# Redesigning an antibody Fv against a Solirubrobacter DUF2188 protein

The target was a DUF2188 domain-containing protein from Solirubrobacter, possibly a single domain of it. The site comprised a beta strand with accessible backbone, plus nearby strand and loop residues.

Target sequence: MTSAAPLHVIPHRLGTWHVQREGEEEPLSEHGSETEAELAATRDAGGADVFVHDRYERVHIAGCADE

Starting Fv: VH: QVQLVQSGAEVKKPGSSVKVSCKASGGSLRKYAVGWVRQAPGQGLEWVGSVDTMFGTTNYARKFQGRVTITADKSSNIAYMELTSLRFEDTAVYYCARGQIIIFTSEGTPYTDGLDVWGQGTTVTVSS VL: QSALTQPPSASGSPGQSVTISCTGTYNDNEDRIFYSWYQQHAGKVPKLMIFENDKRPSGVPDRFSGSKSGNTASLTVSGLQAEDEADYYCSSYDLTLDELVFGGGTKLTVL

Structure prediction before any mutation:
């Protein structure tokens, strides 16, 4: 049973990117790039999936961190 | 860093089959797709197909439909490509490569692009 | 047969810029086609240089840049160096064929 809701990396105004837990209104963090946000989300996911959104209605699945 | 290590070179007769392996080390294939790209001598890159490790979705180039099977074994961190009914024209270097799993949010079929880690290649020679 | 057309060759002198084109045969009316570029030195494995039209993977110098306009993607290599001499391939997922497609490749010569 997976207990943690997915994280979403979402583009925001002024070129910033938010990391947001699915179902919560406030972002967990804000970043200056997609890359920074994705790394932060992957680190904080606790086994949950990370969905990275772009401005073109696509989502990619964040991979596991390299060793 | 993740590395993709492929099985060794193969010499095959026409009509036979080959199965090439691709093992990730220093990282996981979990939540990635593994694609296969071949290159005949003196020629360009040609897509063969892929499988993703999350949904199990396969994508086979139409040229190979019916002759190729691409699989991934999540437990061993290995992907495979098997090509059957080999022809002389199948002589090539076969690469595996890792890519992201990508989905349009309004339509759900996963695909891959942006192949960022490549195996060393496996030479398959088809000769009589 | 490739659905992505590249010039077979391109050349430039050290320090100059070269742009390699990659033209699809299908209209991208909804901006749903994204291009990648791969560099391949003779006898070596391909290396991803650009993805999602204009993004560089970590470790790729910023003198490599990508762009897209309509159904044409472009790779620009500025400040040419001898080690840039290689074959360059574009690729995209073809929404009509439902498969990844590579261009025919461009041999870049640094004079």
């Amino acid at each position: 049973m997976t207990s943690a809701a997915p994280l979403h990396v979402i583009p925001h105004r002024l070129g910033t990117w938010h990391v947001q837990r699915e179902g919560e209104e406030e972002p967990l963090s804000e970043h200056g790039s997609e890359t920074e946000a994705e790394l932060a989300a992957t680190r904080d996911a606790g086994g949950a999936d990370v969905f990275v959104h772009d401005r073109y209605e696509r989502v990619h699945i964040a991979g596991c961190a390299d060793e | 860093q993740v590395q993709l290590v492929q099985s060794g070179a193969e010499v095959k007769k026409p009509g036979s089959s080959v199965k090439v392996s691709c093992k990730a080390s220093g990282g996981s294939l979990r939540k990635y797709a593994v694609g296969w790209v071949r290159q005949a001598p003196g020629q360009g890159l040609e897509w063969v197909g892929s499988v993703d490790t999350m949904f199990g979705t396969t994508n086979y180039a139409r040229k190979f439909q019916g002759r190729v099977t691409i699989t991934a074994d999540k437990s061993s961190n290995i992907a495979y490509m098997e090509l059957t009914s080999l022809r002389f024209e199948d002589t090539a270097v076969y690469y595996c490569a890792r890519g992201q799993i990508i989905i349009f949010t309004s339509e759900g079929t996963p695909y891959t692009d942006g192949l960022d880690v490549w195996g060393q290649g496996t030479t398959v020679t088809v000769s009589s | 047969q490739s659905a992505l057309t590249q010039p077979p060759s391109a050349s430039g002198s050290p320090g100059q810029s070269v742009t390699i084109s990659c033209t699809g045969t299908y209209n991208d009316n909804e901006d749903r086609i994204f291009y990648s570029w791969y560099q391949q030195h003779a006898g070596k494995v391909p290396k991803l240089m650009i993805f999602e039209n204009d993004k560089r993977p970590s470790g790729v110098p910023d003198r490599f840049s990508g762009s897209k306009s309509g159904n044409t993607a472009s790779l620009t290599v500025s400040g040419l160096q001898a080690e840039d001499e290689a074959d360059y391939y574009c690729s995209s997922y073809d929404l009509t064929l439902d498969e990844l497609v590579f261009g025919g490749g461009t041999k870049l010569t640094v004079l």

HC and LC mark the antibody's heavy and light chains, each numbered sequentially rather than by an antibody convention. Every structure and outcome here was computed, not measured, so even convincing effects on binding remain predictions.

Initially, HC CDR3 ran alongside target Glu57 to Ile61, pairing backbone to backbone. Each step applied swaps to the best design so far, called the reference.

Step 1. HC Y32S+I101S+Y111N shortened three side chains. HC Tyr32 had rested on target Gly63, HC Ile101 had packed and paired backbones with target Ile61, and HC Tyr111 had hydrogen-bonded to target Arg58. The variant ranked lower and was dropped. It could not be placed reliably on the target, so lost packing was only a possible explanation.

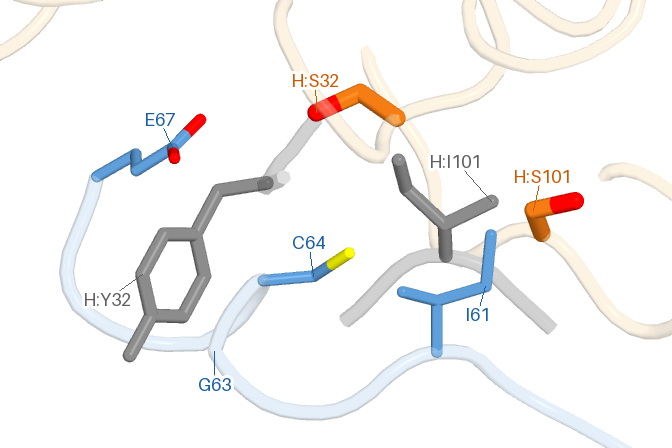
HC I101S+Y32S near target Ile61, Gly63 and Cys64, with old side chains gray, new ones orange and target residues blue. Only one of the repeated predictions is pictured each time, with dashes for its possible hydrogen bonds; a bond that most other predictions lack is treated as absent in the text.

Step 2. HC G27A+Y32L+I101F changed the same partners of target Gly63 and Ile61, plus a glycine that grazed target Glu67. Predicted binding was reduced, and the reference stayed. No dependable structure emerged, but keeping those two partners hydrophobic was apparently not enough in this combination.

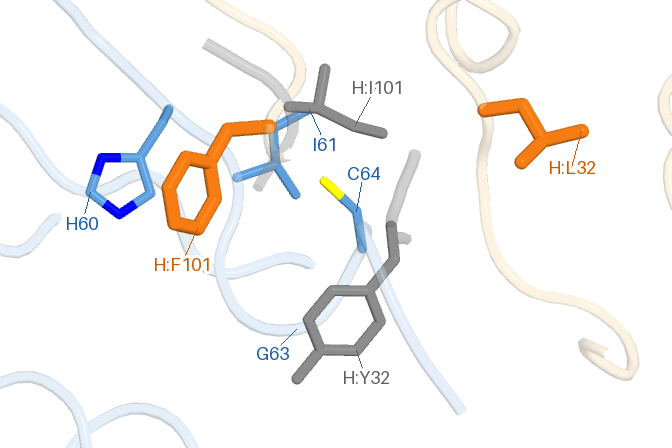
HC I101F+Y32L beside target His60, Ile61 and Gly63.

Step 3. HC K31L+I101F+T105Q came with LC F34W. HC Lys31 had formed a salt bridge with target Asp49 and, like HC Ile101, touched target Ile61. HC Thr105 had hydrogen-bonded to the backbone of target Glu57, while LC Phe34 lay against target Tyr56 and Arg58. The set was predicted to be deleterious and was discarded. Its placement was too uncertain to distinguish lost charge from added bulk as a cause.

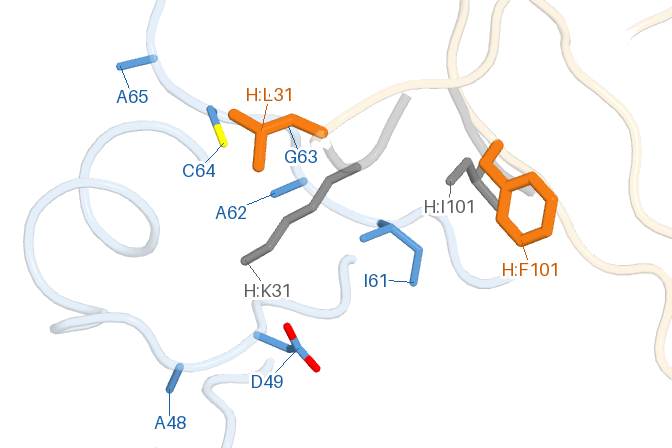
HC K31L+I101F laid onto the reference pose, near target Asp49 and Ile61.

Step 4. HC G26L+Q100R+Y111S replaced a glycine skimming target Asp66 and Glu67, a glutamine packed against and hydrogen-bonded to target His60, and the tyrosine bonded to target Arg58. This design ranked higher and became the reference. HC Arg100 kept both interactions with target His60, HC Leu26 and Ser111 made no lasting contact, and HC Lys31 shifted from target Ile61 to Cys64. The contacts did not explain the gain: the new arginine approached the like-charged target Arg58, and HC Thr105 lost its backbone pairing.

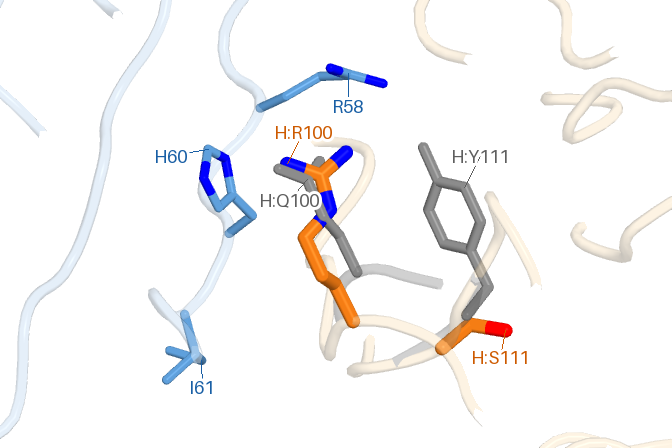
HC Q100R+Y111S with target Arg58, His60 and Ile61.

Step 5. HC I103Y+T105I altered an isoleucine paired with the backbone of target Val59 and a threonine now only brushing target Glu57. Predicted binding was greatly reduced, so neither swap was kept. Without a trustworthy model of the complex, the loss could not be traced to either one.

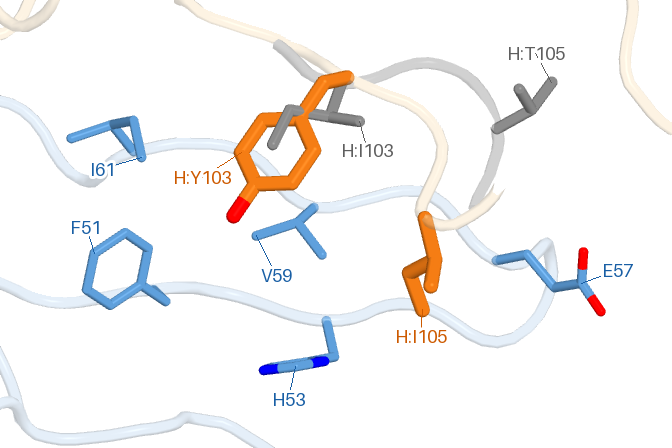
HC I103Y+T105I near target Phe51, Glu57 and Val59.

Step 6. HC Y32F+I101V trimmed a hydroxyl from the partner of target Gly63 and one carbon from the partner of target Ile61. The variant was expected to be a weaker binder and was set aside. Both new residues preserved the old contacts, including the backbone bond. A looser fit was plausible, though the contacts revealed no cause.

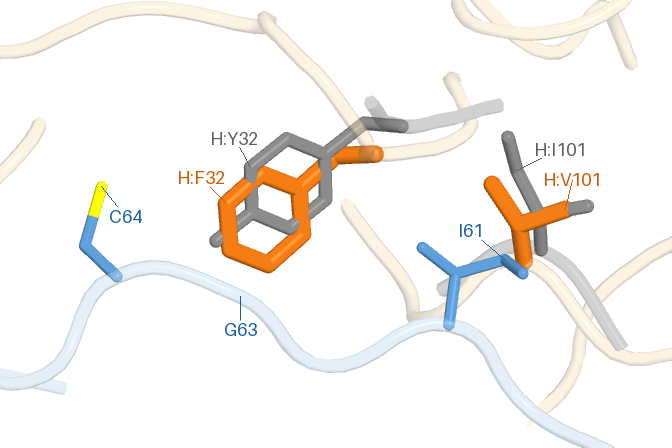
HC I101V+Y32F beside target Ile61, Gly63 and Cys64.

Step 7. HC T105I+S111Y was combined with LC D31E. HC Thr105 and LC Asp31 had lightly touched target Glu57 and Tyr56, respectively, and HC Ser111 had no regular partner. Predicted binding was essentially unchanged, and the reference stood. HC Ile105 paired with the backbone of target Glu57 and leaned on that residue and Val59, while HC Tyr111 regained its bond to target Arg58. Added contacts thus did not guarantee a higher rank.

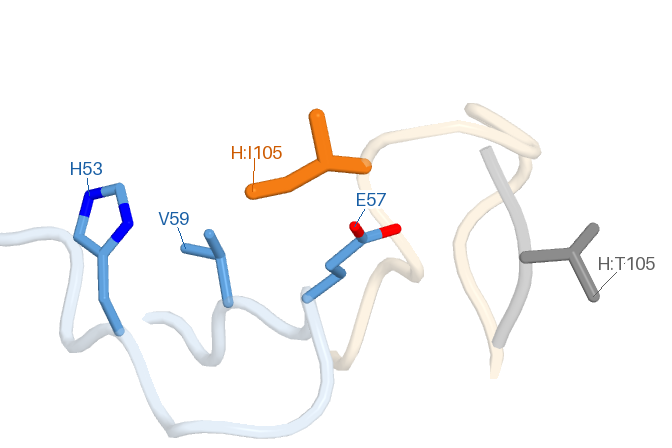
HC T105I near target Glu57 and Val59, with the old binder laid onto the new pose.

Step 8. HC I101V+S106D accompanied LC D31F+E52S. HC Ile101 had engaged target Ile61, HC Ser106 and LC Asp31 had grazed target Glu57 and Tyr56, and LC Glu52 had formed a salt bridge with target Arg58 while lying near target Glu34. The variant ranked far lower and was dropped. Its binding geometry was unresolved, but an acid near target Glu57 or the removal of the bridging glutamate may have contributed.

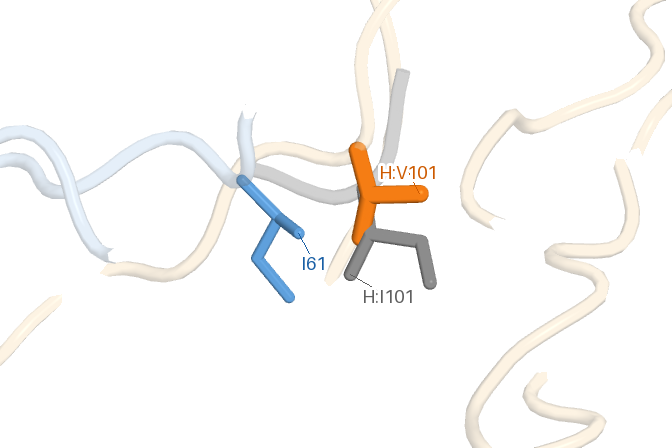
HC I101V next to target Ile61.

Step 9. HC I103Q and LC E52I replaced the backbone partner of target Val59 and the salt-bridge partner of target Arg58. Together they were predicted to be strongly deleterious and were not retained. No credible complex was obtained. Chemically, glutamine might suit the hydrophobic valine poorly, and isoleucine could not offset the arginine's charge.

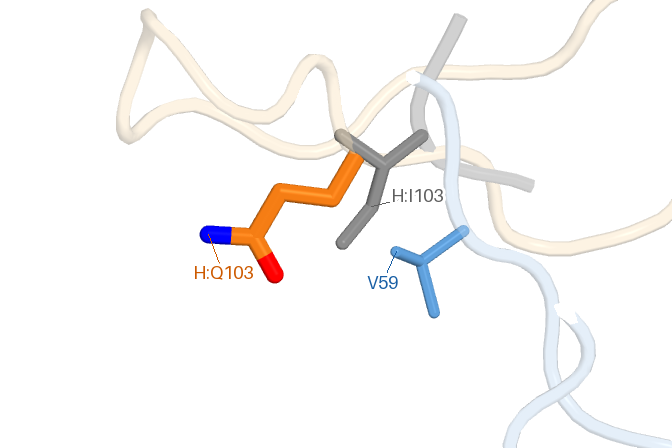
HC I103Q next to target Val59.

Step 10. HC I101Y+I103W+T105R was joined by LC K55H. The two isoleucines had paired with target Ile61 and Val59, while HC Thr105 and LC Lys55 made glancing contact with target Glu57 and Glu34. A much weaker binder was predicted, leaving the reference in place. Three bulkier side chains may have hindered strand pairing, although the model was too uncertain to show it.

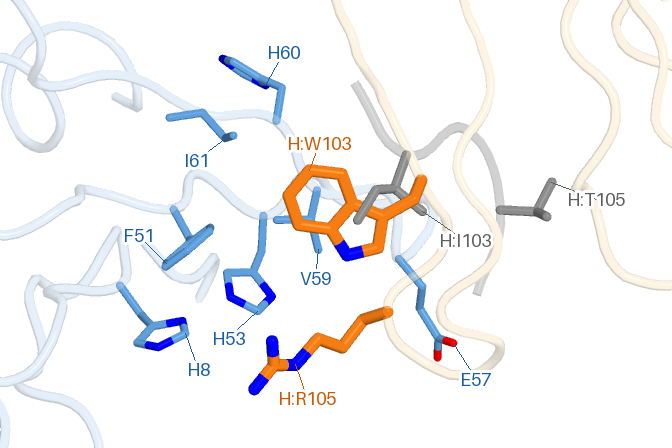
HC I103W+T105R near target Phe51, His53, Glu57 and Val59.

Step 11. HC T53D+F104D+G114Q came with LC D31E. HC Thr53 and Gly114 had no persistent target contacts, HC Phe104 had skimmed target Glu57 and Arg58, and LC Asp31 had brushed target Tyr56. Predicted binding improved, and all four swaps were carried forward. HC Thr105 recovered its hydrogen bonds to the backbone of target Glu57, and HC Ile102 again met target Arg58. The new residues added no clear attraction, and HC Asp104 even sat near the like-charged target Glu57, so the benefit may have come indirectly from a better-seated loop.

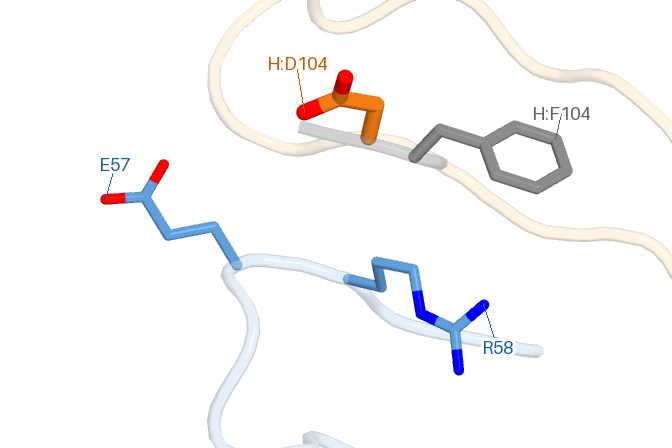
HC F104D beside target Glu57 and Arg58.

Step 12. HC R98K+D104N was tried with LC R32V. HC Arg98 had no stable partner on the target in this reference, HC Asp104 lay near target Glu57, and LC Arg32 rested on target Tyr56 and hydrogen-bonded to its backbone. The design ranked much lower and was discarded. HC Asn104 removed the like-charge pairing, but LC Val32 lost hold of target Tyr56, and LC Glu52 lost its bridge to target Arg58. Those losses perhaps outweighed new packing by LC Ile33 and HC Met54.

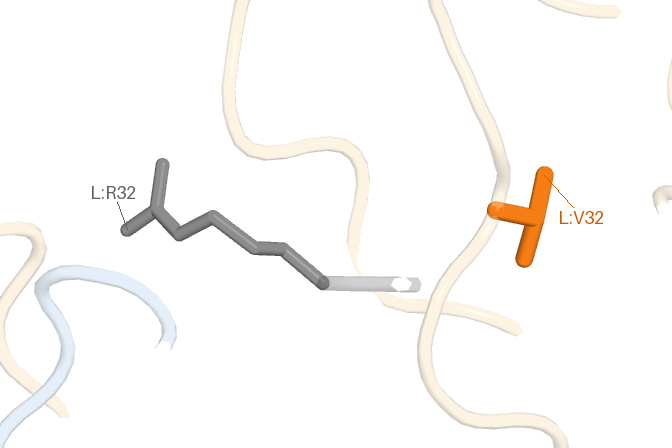
LC R32V, with the old binder laid onto the new pose and no target residue close enough to draw.

Step 13. HC R100I+I101M and LC R32L changed residues that had both packed against and hydrogen-bonded to target His60, Ile61 and Tyr56, respectively. Predicted binding fell sharply, and the reference was retained. The variant had no reliable placement, but its aliphatic replacements for the arginines could not form side-chain hydrogen bonds, a plausible cost.

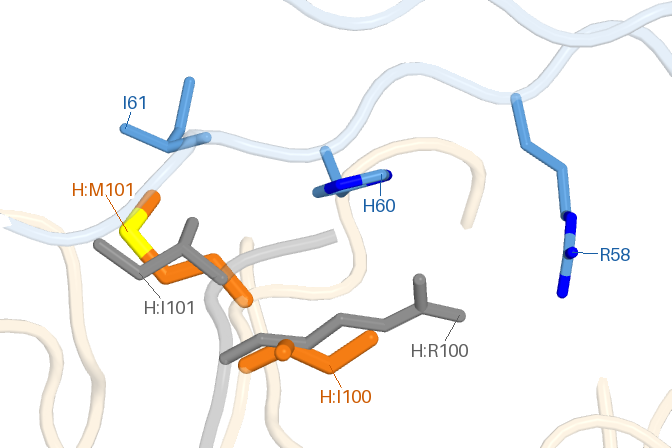
HC I101M+R100I laid onto the reference pose, near target Arg58, His60 and Ile61.

Step 14. HC I103Y and LC Y93F changed the backbone partner of target Val59 and a tyrosine without sustained target contact. The pair was predicted to be roughly neutral and was not adopted. HC Tyr103 kept the backbone bond and added packing against target Val59, while LC Glu52 lost its salt bridge, possibly offsetting that gain. Tyrosine could evidently fit here, suggesting that the loss in step 5 depended on the combination or the earlier reference.

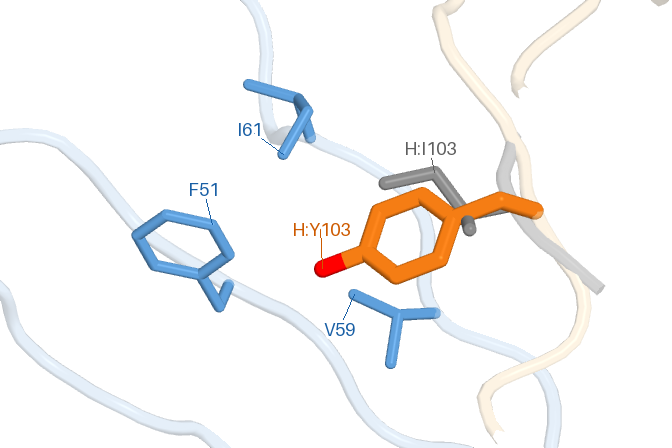
HC I103Y among target Phe51, Val59 and Ile61.

Step 15. HC I103Y+S106R changed the same partner of target Val59 and the serine at the edge of target Glu57. The variant was expected to be a stronger binder and became the reference. HC Tyr103 lay against target Val59, HC Arg106 packed and formed a salt bridge with target Glu57, and HC Met54 gained contact with target Asp49 and Phe51. The new charge pair was a likely contributor, although step 14 also differed in the LC and so did not isolate it.

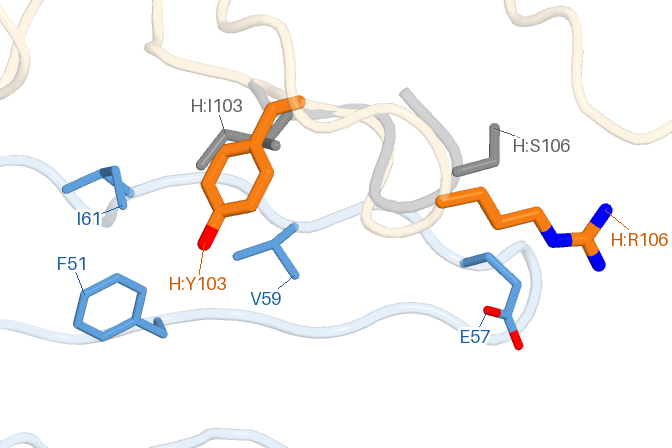
HC I103Y+S106R with target Phe51, Glu57 and Val59.

The best design overall came from step 15 and carried HC G26L+T53D+Q100R+I103Y+F104D+S106R+Y111S+G114Q with LC D31E. It ranked far higher than the start, and its interface was predicted with moderate confidence.

Final Fv: VH: QVQLVQSGAEVKKPGSSVKVSCKASLGSLRKYAVGWVRQAPGQGLEWVGSVDDMFGTTNYARKFQGRVTITADKSSNIAYMELTSLRFEDTAVYYCARGRIIYDTREGTPSTDQLDVWGQGTTVTVSS VL: QSALTQPPSASGSPGQSVTISCTGTYNDNEERIFYSWYQQHAGKVPKLMIFENDKRPSGVPDRFSGSKSGNTASLTVSGLQAEDEADYYCSSYDLTLDELVFGGGTKLTVL

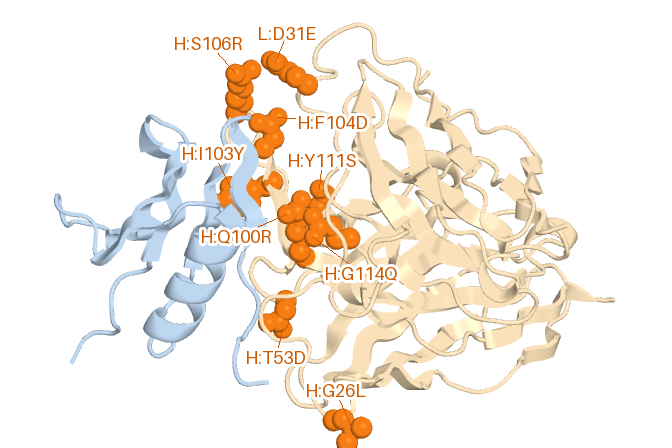
The whole final complex, with the target pale blue, the binder pale orange and side chains that differ from the start as orange spheres.

Against this target, the predictions favored backbone pairing of HC positions 101, 103 and 105 with target Ile61, Val59 and Glu57. The preferred side chains were isoleucine at HC 101, isoleucine or tyrosine at HC 103, and threonine at HC 105, where isoleucine was tolerated in one combination. Around that core, they favored salt bridges from HC Lys31, HC Arg106 and LC Glu52 to target Asp49, Glu57 and Arg58, and hydrogen bonds from HC Arg100 and LC Arg32 to target His60 and the backbone of target Tyr56. HC Tyr32, HC Met54 and LC Phe34 supplied aromatic or hydrophobic packing.

The predictions argued against replacing HC Ile101, removing the acid at LC 52, or putting an aliphatic residue at LC 32. Every variant with such a swap ranked lower, though each also carried other changes.